# Single-residue variants of a nanobody designed against a VOC family protein

A tryptophan on a β-strand lay at the heart of the site on the target, a VOC family protein from Pseudomonadota. It belonged to a largely hydrophobic surface bordered by charged residues. The binder was a nanobody (VHH) of 115 residues. All structures and effects on binding described here were computed rather than measured.

Target sequence: MDKNNIGDMAWLDLTVDDAESVRDFYQQVIGWKSDSVSMGDYEDFVMLSPKGGDAQAGICHARGGNAELPPVWLPYFLVADIDQAVSAVEQNGGAMVTDIKSMGSDRYVIVKDPAGAHCALYYKG

Starting nanobody sequence: QLQLVESGGGLVQAGGSMRLSCAASRNTENYGVGWHRQAPGKQRELVAKINGGDTDYADSVKGRFTISRDNTKNTVYLQMNSLKVEDTAVYYCAALLSFIGLEYWGQGTQVTVSS

The two are predicted to dock like this:
Amino acid sequence: MDKNNIGDMAWLDLTVDDAESVRDFYQQVIGWKSDSVSMGDYEDFVMLSPKGGDAQAGICHARGGNAELPPVWLPYFLVADIDQAVSAVEQNGGAMVTDIKSMGSDRYVIVKDPAGAHCALYYKG
Amino acid sequence: QLQLVESGGGLVQAGGSMRLSCAASRNTENYGVGWHRQAPGKQRELVAKINGGDTDYADSVKGRFTISRDNTKNTVYLQMNSLKVEDTAVYYCAALLSFIGLEYWGQGTQVTVSS
């Protein structure tokens, strides 16, 4: 299935204090491989299927704009309009965990549903 | 590390056609893959991109260039028709995971369009 449609889960990301240690954990437990992603003076990781090398998830340091993110796996769901999505979250018993953030022309936000489960809502600009 | 290798460039007369290939060392379905070009003395510009089923093109190439993906070969193609002298450039393949700001780039392939 094409993961670029509105409503798709398009990415999976984990933000932690020690991304190297957590990368190593998943490599040992699941057999994932990794590529490094340079962040200047530190590296984050993209995790890869052991066969074929498909990108599965990101494991990132809790630094900079990510410093306040909880250490939970975040599915990223594509939305058509981030402002409308945030309004719907609030009207339907959810809450914003972060303010709306930008990545280039893209916008995203971390929210909780009424059960307290976390996810990211992502608008492709 | 993901490796990208461009091929298919060369010399072609104006009005002609050429197909570029970008062979990836592994699956790029989760990546936005694009073709960029850099003409002498100019800045690199995005020409075409494919991300999932969505394609987008620079205005200067719309209707003449087509980007496509063959998942069985881990290869992205750029079909270039009705070539013009101003299409002369080094063409680069790039794969991006925007969610984490990751970019991989190929070495480039020269396209020269003669009148």
């Amino acid at each position: 299935m094409d993961k670029n449609n509105i409503g798709d889960m398009a990415w999976l990301d984990l933000t932690v204090d020690d991304a190297e240690s957590v990368r190593d954990f998943y490599q040992q437990v699941i057999g994932w491989k990794s590529d490094s992603v340079s962040m200047g003076d530190y590296e984050d990781f993209v995790m890869l299927s052991p066969k074929g090398g498909d990108a599965q998830a990101g494991i990132c340091h809790a630094r900079g704009g990510n410093a306040e993110l909880p250490p939970v796996w975040l599915p990223y769901f594509l939305v058509a309009d981030i402002d409308q999505a945030v309004s719907a979250v609030e009207q339907n018993g959810g809450a914003m965990v972060t303010d709306i953030k930008s990545m280039g022309s893209d916008r995203y936000v971390i929210v909780k549903d009424p059960a307290g489960a976390h996810c990211a809502l992502y608008y492709k600009g | 590390q993901l490796q990208l290798v461009e091929s298919g460039g060369g010399l072609v007369q104006a009005g002609g056609s050429m197909r570029l290939s970008c062979a990836a060392s592994r699956n790029t379905e989760n990546y936005g893959v694009g073709w960029h070009r850099q003409a002498p003395g100019k800045q690199r510009e995005l020409v075409a991109k494919i991300n999932g089923g969505d394609t987008d093109y620079a205005d200067s190439v719309k209707g003449r260039f087509t980007i496509s993906r063959d998942n069985t070969k881990n290869t992205v193609y750029l079909q270039m028709n009705s070539l013009k002298v101003e299409d002369t450039a080094v063409y680069y393949c790039a794969a991006l995971l925007s969610f984490i700001g990751l970019e991989y780039w190929g070495q480039g392939t020269q396209v020269t369009v003669s009148s």

Residues were numbered sequentially along each chain, not by an antibody convention. In the starting model, the binder's third complementarity-determining region (CDR3) covered the hydrophobic surface, with Leu97, Phe99 and Ile100 all against target Trp11. CDR1 made mostly polar contacts with target Asp35 and the loop around target Asp54. Each step introduced one mutation into the template, meaning the best design up to that point.

## Step 1: Asn27 to Leu

Binder Asn27, in CDR1, lay against target Asp54 and formed a hydrogen bond with it. With Leu in its place, predicted binding was weakened relative to the template, and the starting design was kept.

The variant could not be placed on the target with confidence, so its contacts were unknown. Leucine is close to asparagine in size but has no polar group, and it was probably a poor neighbour for a carboxylate.

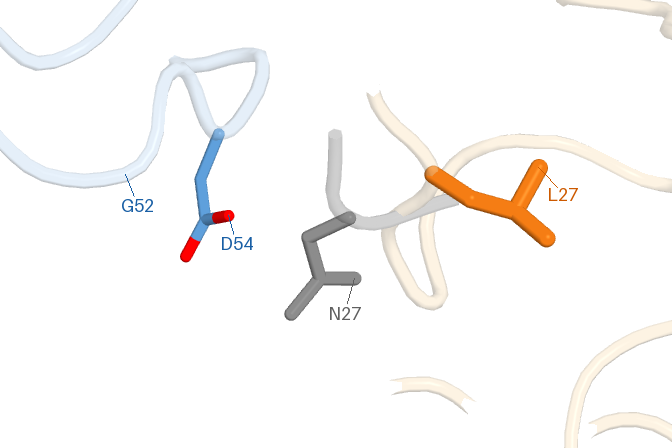
Binder Asn27 to Leu, with the old side chain in gray, the new one in orange, and target Gly52 and Asp54 in blue. The close-ups each come from a single predicted structure, whose polar contacts are dashed; the discussion ignores those that don't recur across predictions.

## Step 2: Asn51 to Asp

In CDR2, binder Asn51 made a backbone hydrogen bond to target Asn4. For the Asp variant, binding was expected to be stronger than the template's, and the mutation was carried forward.

Asp51 kept the backbone bond and added a salt bridge to target Lys124, while binder Phe99 also came to rest against that lysine. The gain plausibly came from placing a negative charge beside a positive one with almost no change in side-chain shape.

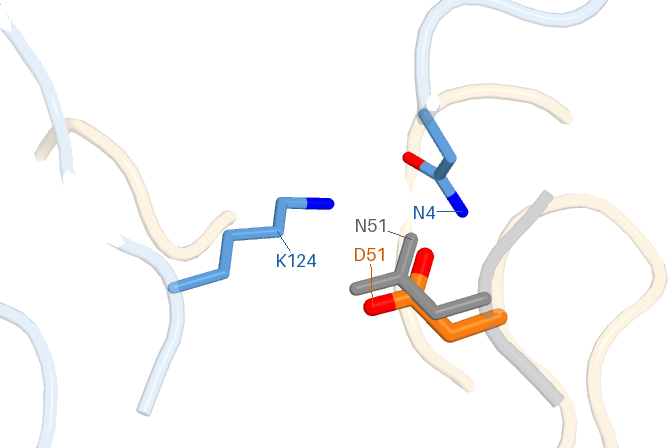
Binder Asn51 to Asp, shown with target Asn4 and Lys124.

## Step 3: Asn27 to Gln

Binder Asn27, the hydrogen-bonding partner of target Asp54, was lengthened by one methylene to Gln. This variant was predicted to bind about as well as the template and was not adopted.

Gln27 still lay against target Asp54 but made no hydrogen bond to it. Set beside the leucine result, this suggested that a polar side chain mattered more here than that particular bond.

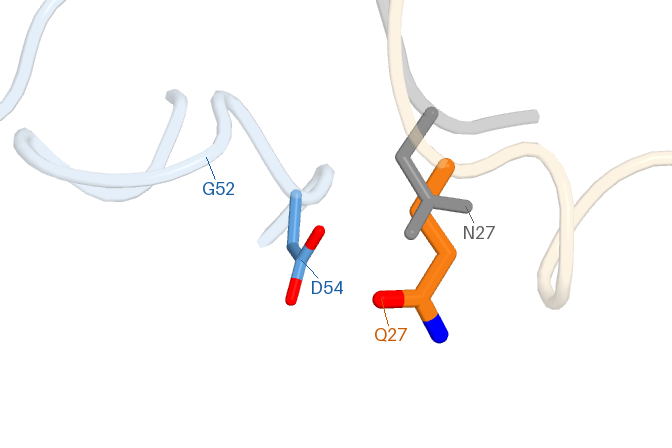
Binder Asn27 to Gln, shown with target Gly52 and Asp54.

## Step 4: Asn27 to Lys

Mutating binder Asn27 to Lys replaced the neutral amide beside target Asp54 with a positive charge. The modelled hold on the target was neither appreciably tighter nor looser, so Asn27 stayed.

Lys27 rested on the aspartate and formed a salt bridge with it. The ion pair may only have repaid the loss of the original hydrogen bond and the cost of desolvating and ordering a long side chain.

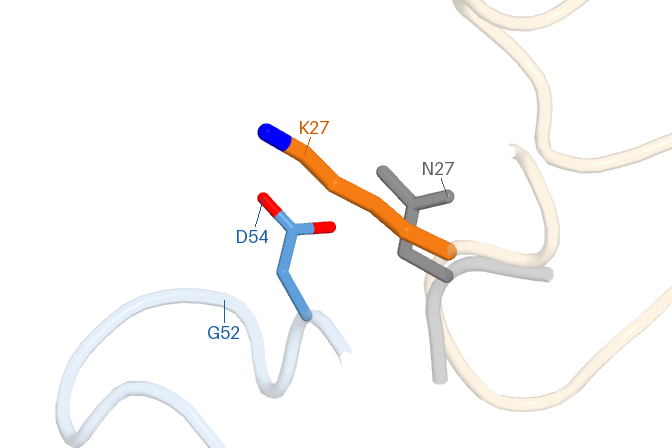
Binder Asn27 to Lys, shown with target Gly52 and Asp54.

## Step 5: Tyr31 to Ala

Binder Tyr31, in CDR1, only grazed target Ala55. Its substitution by Ala was predicted to reduce affinity greatly, and the tyrosine was retained.

No reliable pose was obtained, and the tyrosine's slight contact did not explain so large a loss. The ring may have supported the conformation of the binder's own loops, a role that contacts with the target would not reveal.

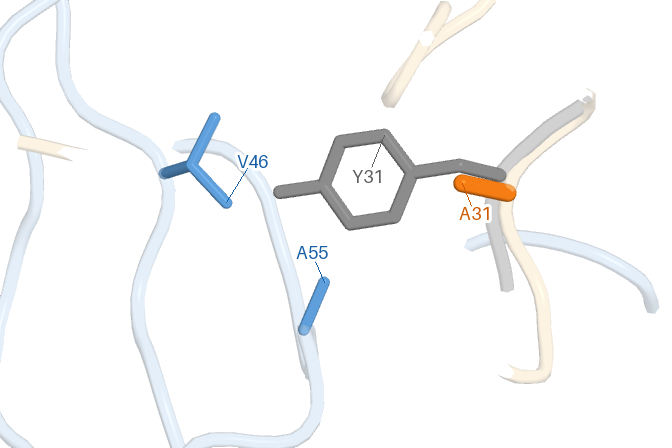
Binder Tyr31 to Ala, laid onto the earlier design's pose, with target Val46 and Ala55.

## Step 6: Tyr104 to Pro

At the end of CDR3, binder Tyr104 was hydrogen-bonded to target Asp35. When the Pro variant was evaluated, the computed verdict was strongly detrimental, and the template stood.

The variant's position on the target was uncertain. Proline removes the aromatic ring and its hydroxyl, lacks a backbone amide hydrogen and restricts the main chain. Distortion at the base of CDR3 could therefore have mattered more than the lost bond to the target.

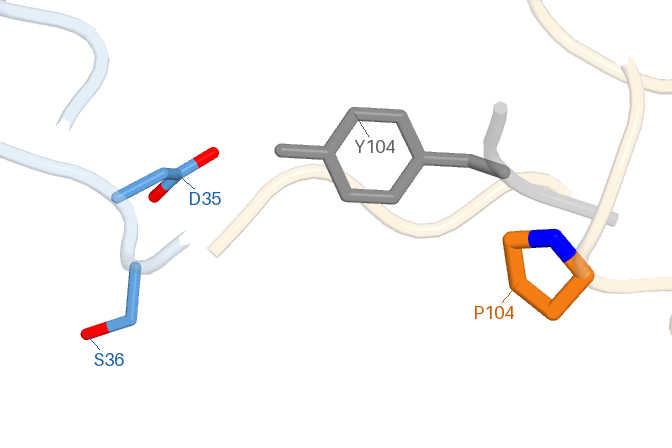
Binder Tyr104 to Pro, laid onto the earlier design's pose, with target Asp35 and Ser36.

## Step 7: Ser98 to Leu

Binder Ser98 sat among the hydrophobic residues of CDR3 and made a backbone hydrogen bond to target Tyr122. On mutation to Leu, the prediction was for weakened binding relative to the template, which kept its serine.

No dependable model of the complex emerged. A backbone bond does not in itself require serine, so the likelier cause was that a bulky, nonpolar side chain fitted poorly in this part of the site.

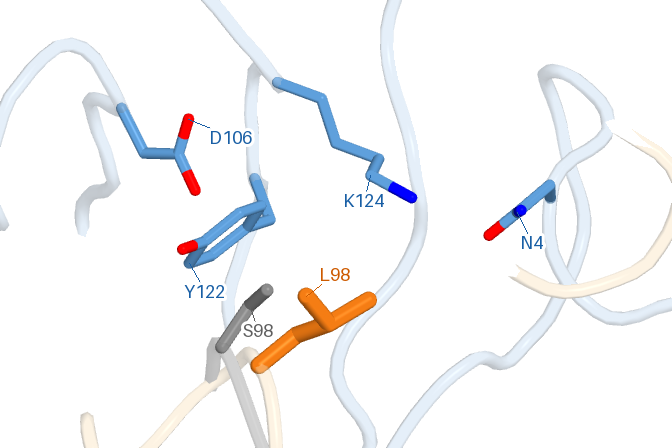
Binder Ser98 to Leu, shown with target Asn4, Asp106, Tyr122 and Lys124.

## Step 8: Leu97 to Gln

Binder Leu97, in CDR3, nestled against target Trp11 and Val46. With Gln at this position, binding was expected to be weaker than the template's, and the mutation was dropped.

The pose was too uncertain for contacts to be assigned. An amide set against an indole ring and a valine would give up bonds to water with little in return, which probably accounted for the preference for leucine.

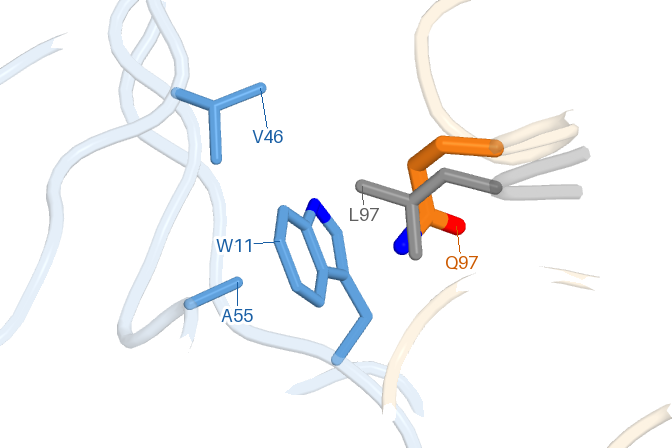
Binder Leu97 to Gln, shown with target Trp11, Val46 and Ala55.

## Step 9: Arg26 to Asp

In CDR1, binder Arg26 formed a salt bridge with target Asp35 and lay along target Leu48 and Gly53. The Asp variant was predicted to be a far weaker binder than the template and was set aside.

It had no well-defined placement on the target. Charge reversal would put a carboxylate near target Asp35, and the short side chain would probably also forfeit the packing that arginine's length allowed.

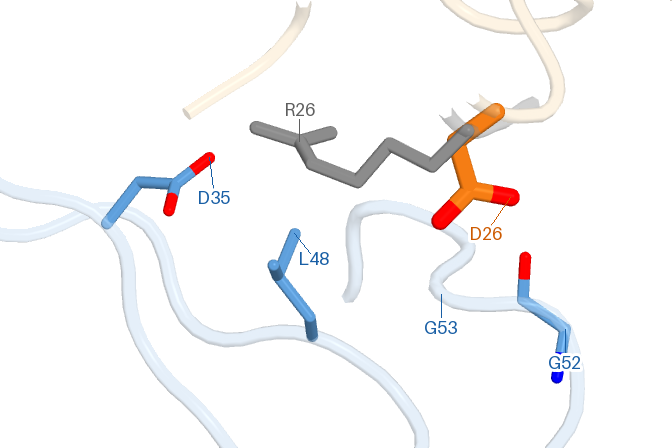
Binder Arg26 to Asp, shown with target Asp35, Leu48, Gly52 and Gly53.

## Step 10: Gly101 to Asp

Binder Gly101, in CDR3, made only marginal contact with target Met103. Changing it to Asp left the computed hold on the target about as tight as before, and the glycine remained.

The new side chain leaned on target Met103. There appeared to be room for it, but a methionine offers a carboxylate little chemical complementarity, which may be why the added contact brought no clear benefit.

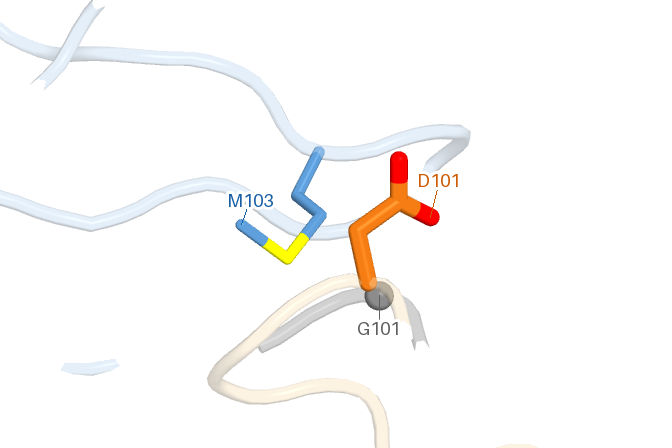
Binder Gly101 to Asp, shown with target Met103.

## Step 11: Leu102 to Ala

Binder Leu102, also in CDR3, rested on target Val37. Its substitution by Ala was predicted to enhance affinity greatly, and this variant, which also carried Asp51, became the template.

Ala102 still reached target Val37. Elsewhere, binder Ile100 gained contact with target Cys60, and binder Tyr104 lost its hydrogen bond to target Asp35. The smaller side chain may have let CDR3 settle more closely onto the strands. The tyrosine's bond was evidently dispensable here, consistent with a structural explanation for the proline result in step 6.

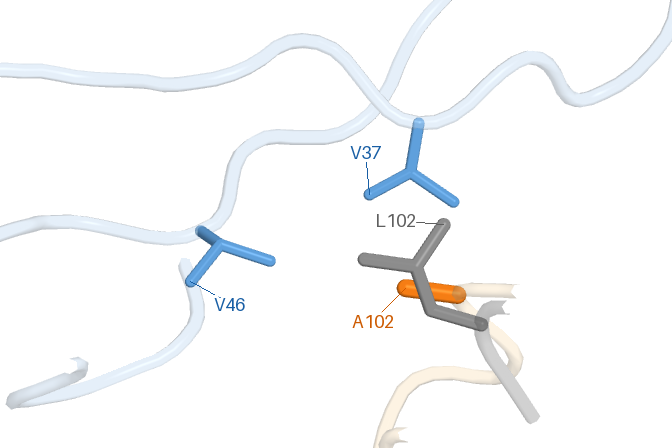
Binder Leu102 to Ala, shown with target Val37 and Val46.

## Step 12: Gly32 to Glu

Binder Gly32, in CDR1, had no persistent contact with the target. The mutation to Glu was computed to be inconsequential for binding and was not carried forward.

Glu32 likewise found no steady partner on the target. Its added bulk and charge were presumably accommodated outside the interface.

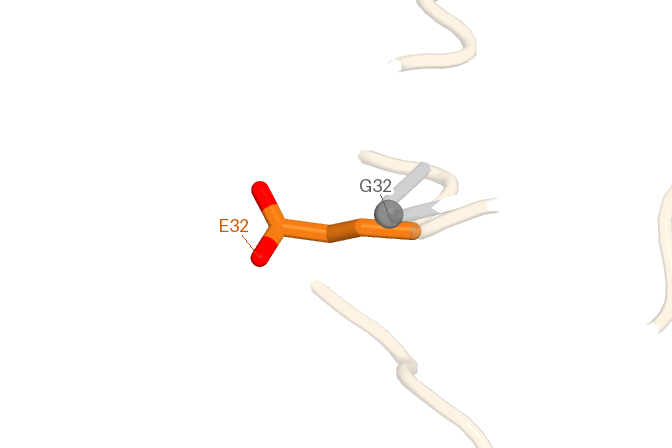
Binder Gly32 to Glu, with no target residue near enough to be drawn.

## Step 13: Asp54 to Asn

The binder's own Asp54, in CDR2, did not consistently touch the target. After its mutation to Asn, predicted binding was essentially unchanged relative to the template, which was kept.

Asn54 brushed target Asn4. So light a contact, together with the indifference to losing a charge, suggested a peripheral position.

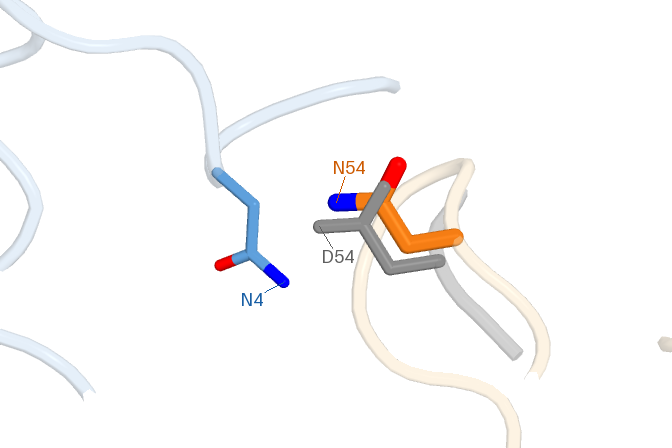
Binder Asp54 to Asn, shown with target Asn4.

## Step 14: Glu29 to Ile

Binder Glu29, in CDR1, made glancing contact with target Met1. For the Ile variant, binding was expected to be on par with the template's, and Glu29 was retained.

Ile29 packed against the methionine, a reasonable hydrophobic pairing. Chain termini are often mobile, however, and contact with one may contribute little.

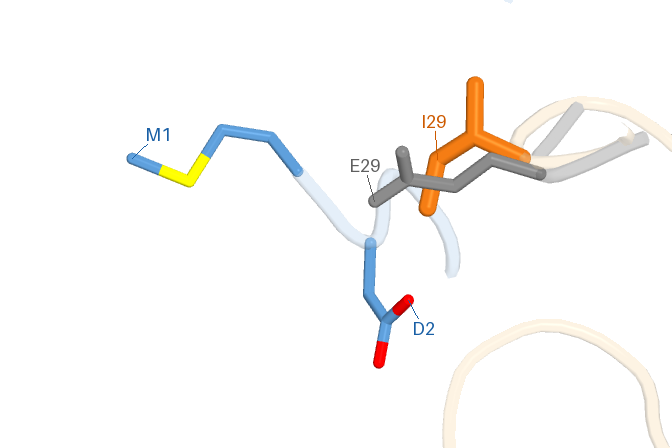
Binder Glu29 to Ile, shown with target Met1 and Asp2.

## Step 15: Asn30 to Lys

Binder Asn30, in CDR1, was hydrogen-bonded to the backbone of target Ala55. The Lys variant was predicted to be a stronger binder than the template and replaced it, with Asp51 and Ala102 still present.

Lys30 preserved the bond to target Ala55 and also lay against target Trp11, while binder Asn27 lost its hydrogen bond to target Asp54. Lysine combines a hydrocarbon stem with a charged tip, and its reach probably let it cover part of the indole while still satisfying the backbone.

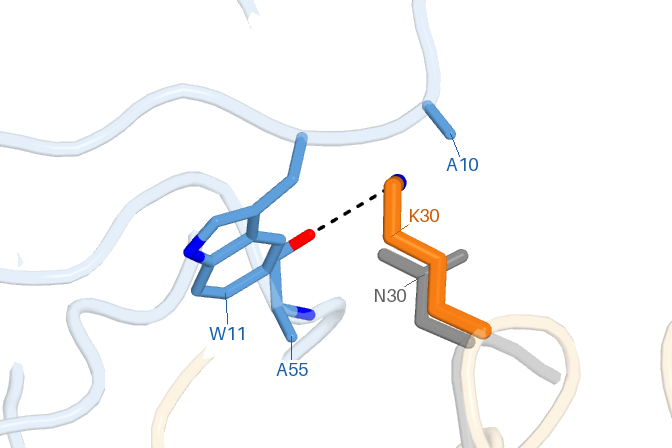
Binder Asn30 to Lys, shown with target Ala10, Trp11 and Ala55.

## Step 16: Arg26 to Tyr

Binder Arg26, still paired with target Asp35 and in contact with target Leu48 and Gly53, was changed to Tyr. The modelled hold on the target became far looser, and the arginine was kept.

The complex could not be modelled with confidence. Tyrosine is large and uncharged, so bulk without charge repulsion was apparently not enough. Together with the aspartate variant, this pointed to a need for a long, positively charged side chain able to reach target Asp35.

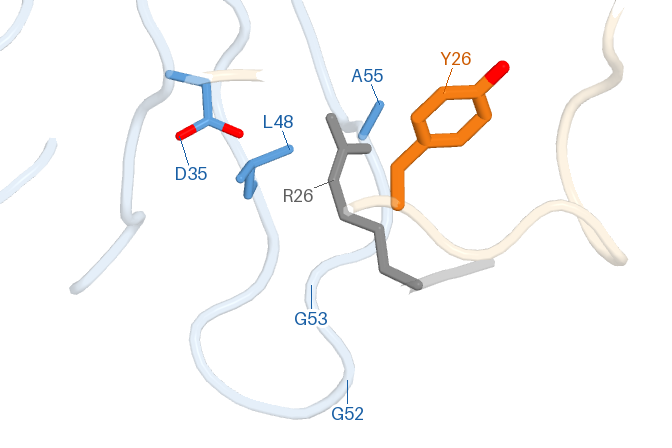
Binder Arg26 to Tyr, shown with target Asp35, Leu48, Gly52, Gly53 and Ala55.

## The design with Asn30 to Lys, Asn51 to Asp and Leu102 to Ala

The best design overall was the template established in step 15. It ranked far above the starting design in predicted binding, and its interface was modelled with confidence.

Final nanobody sequence: QLQLVESGGGLVQAGGSMRLSCAASRNTEKYGVGWHRQAPGKQRELVAKIDGGDTDYADSVKGRFTISRDNTKNTVYLQMNSLKVEDTAVYYCAALLSFIGAEYWGQGTQVTVSS

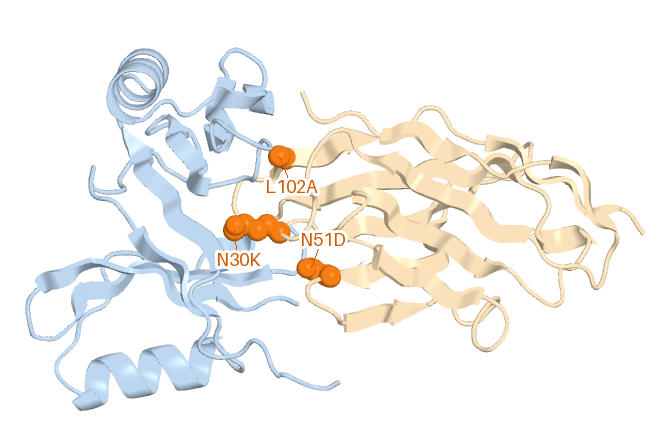
The whole final complex, with the target in pale blue, the binder in pale orange and the side chains that differ from the start as orange spheres.

## What the predictions favored at this site

The predictions favored a hydrophobic CDR3 spread over the strands around target Trp11. In the final model, binder Leu97 contacted target Trp11 and Val46, and a polar replacement was disfavored. Binder Phe99 lay against target Ala10, Trp11, Tyr76, Tyr122 and Lys124, and binder Ile100 against target Val46, Gly58 and Cys60, although neither position was varied. Beside these residues, small side chains fared better than leucine: binder Ala102 against target Val37, and binder Ser98, which was hydrogen-bonded to target Asp106 and Tyr122.

Around this core, the models preferred well-placed charged residues. Binder Arg26 paired with target Asp35, binder Asp51 paired with target Lys124, and binder Lys30 spanned target Trp11 and the Ala55 backbone. Binder position 27 accepted each polar side chain tried, with no clear reward for a salt bridge, and the mutations at binder positions 29, 32, 54 and 101 made little difference.

The predictions argued against removing the binder's positive charge at 26, placing leucine at 27, adding bulk at 98 or 102, or introducing proline at 104. They also favored keeping binder Tyr31, despite its minimal contact with the target.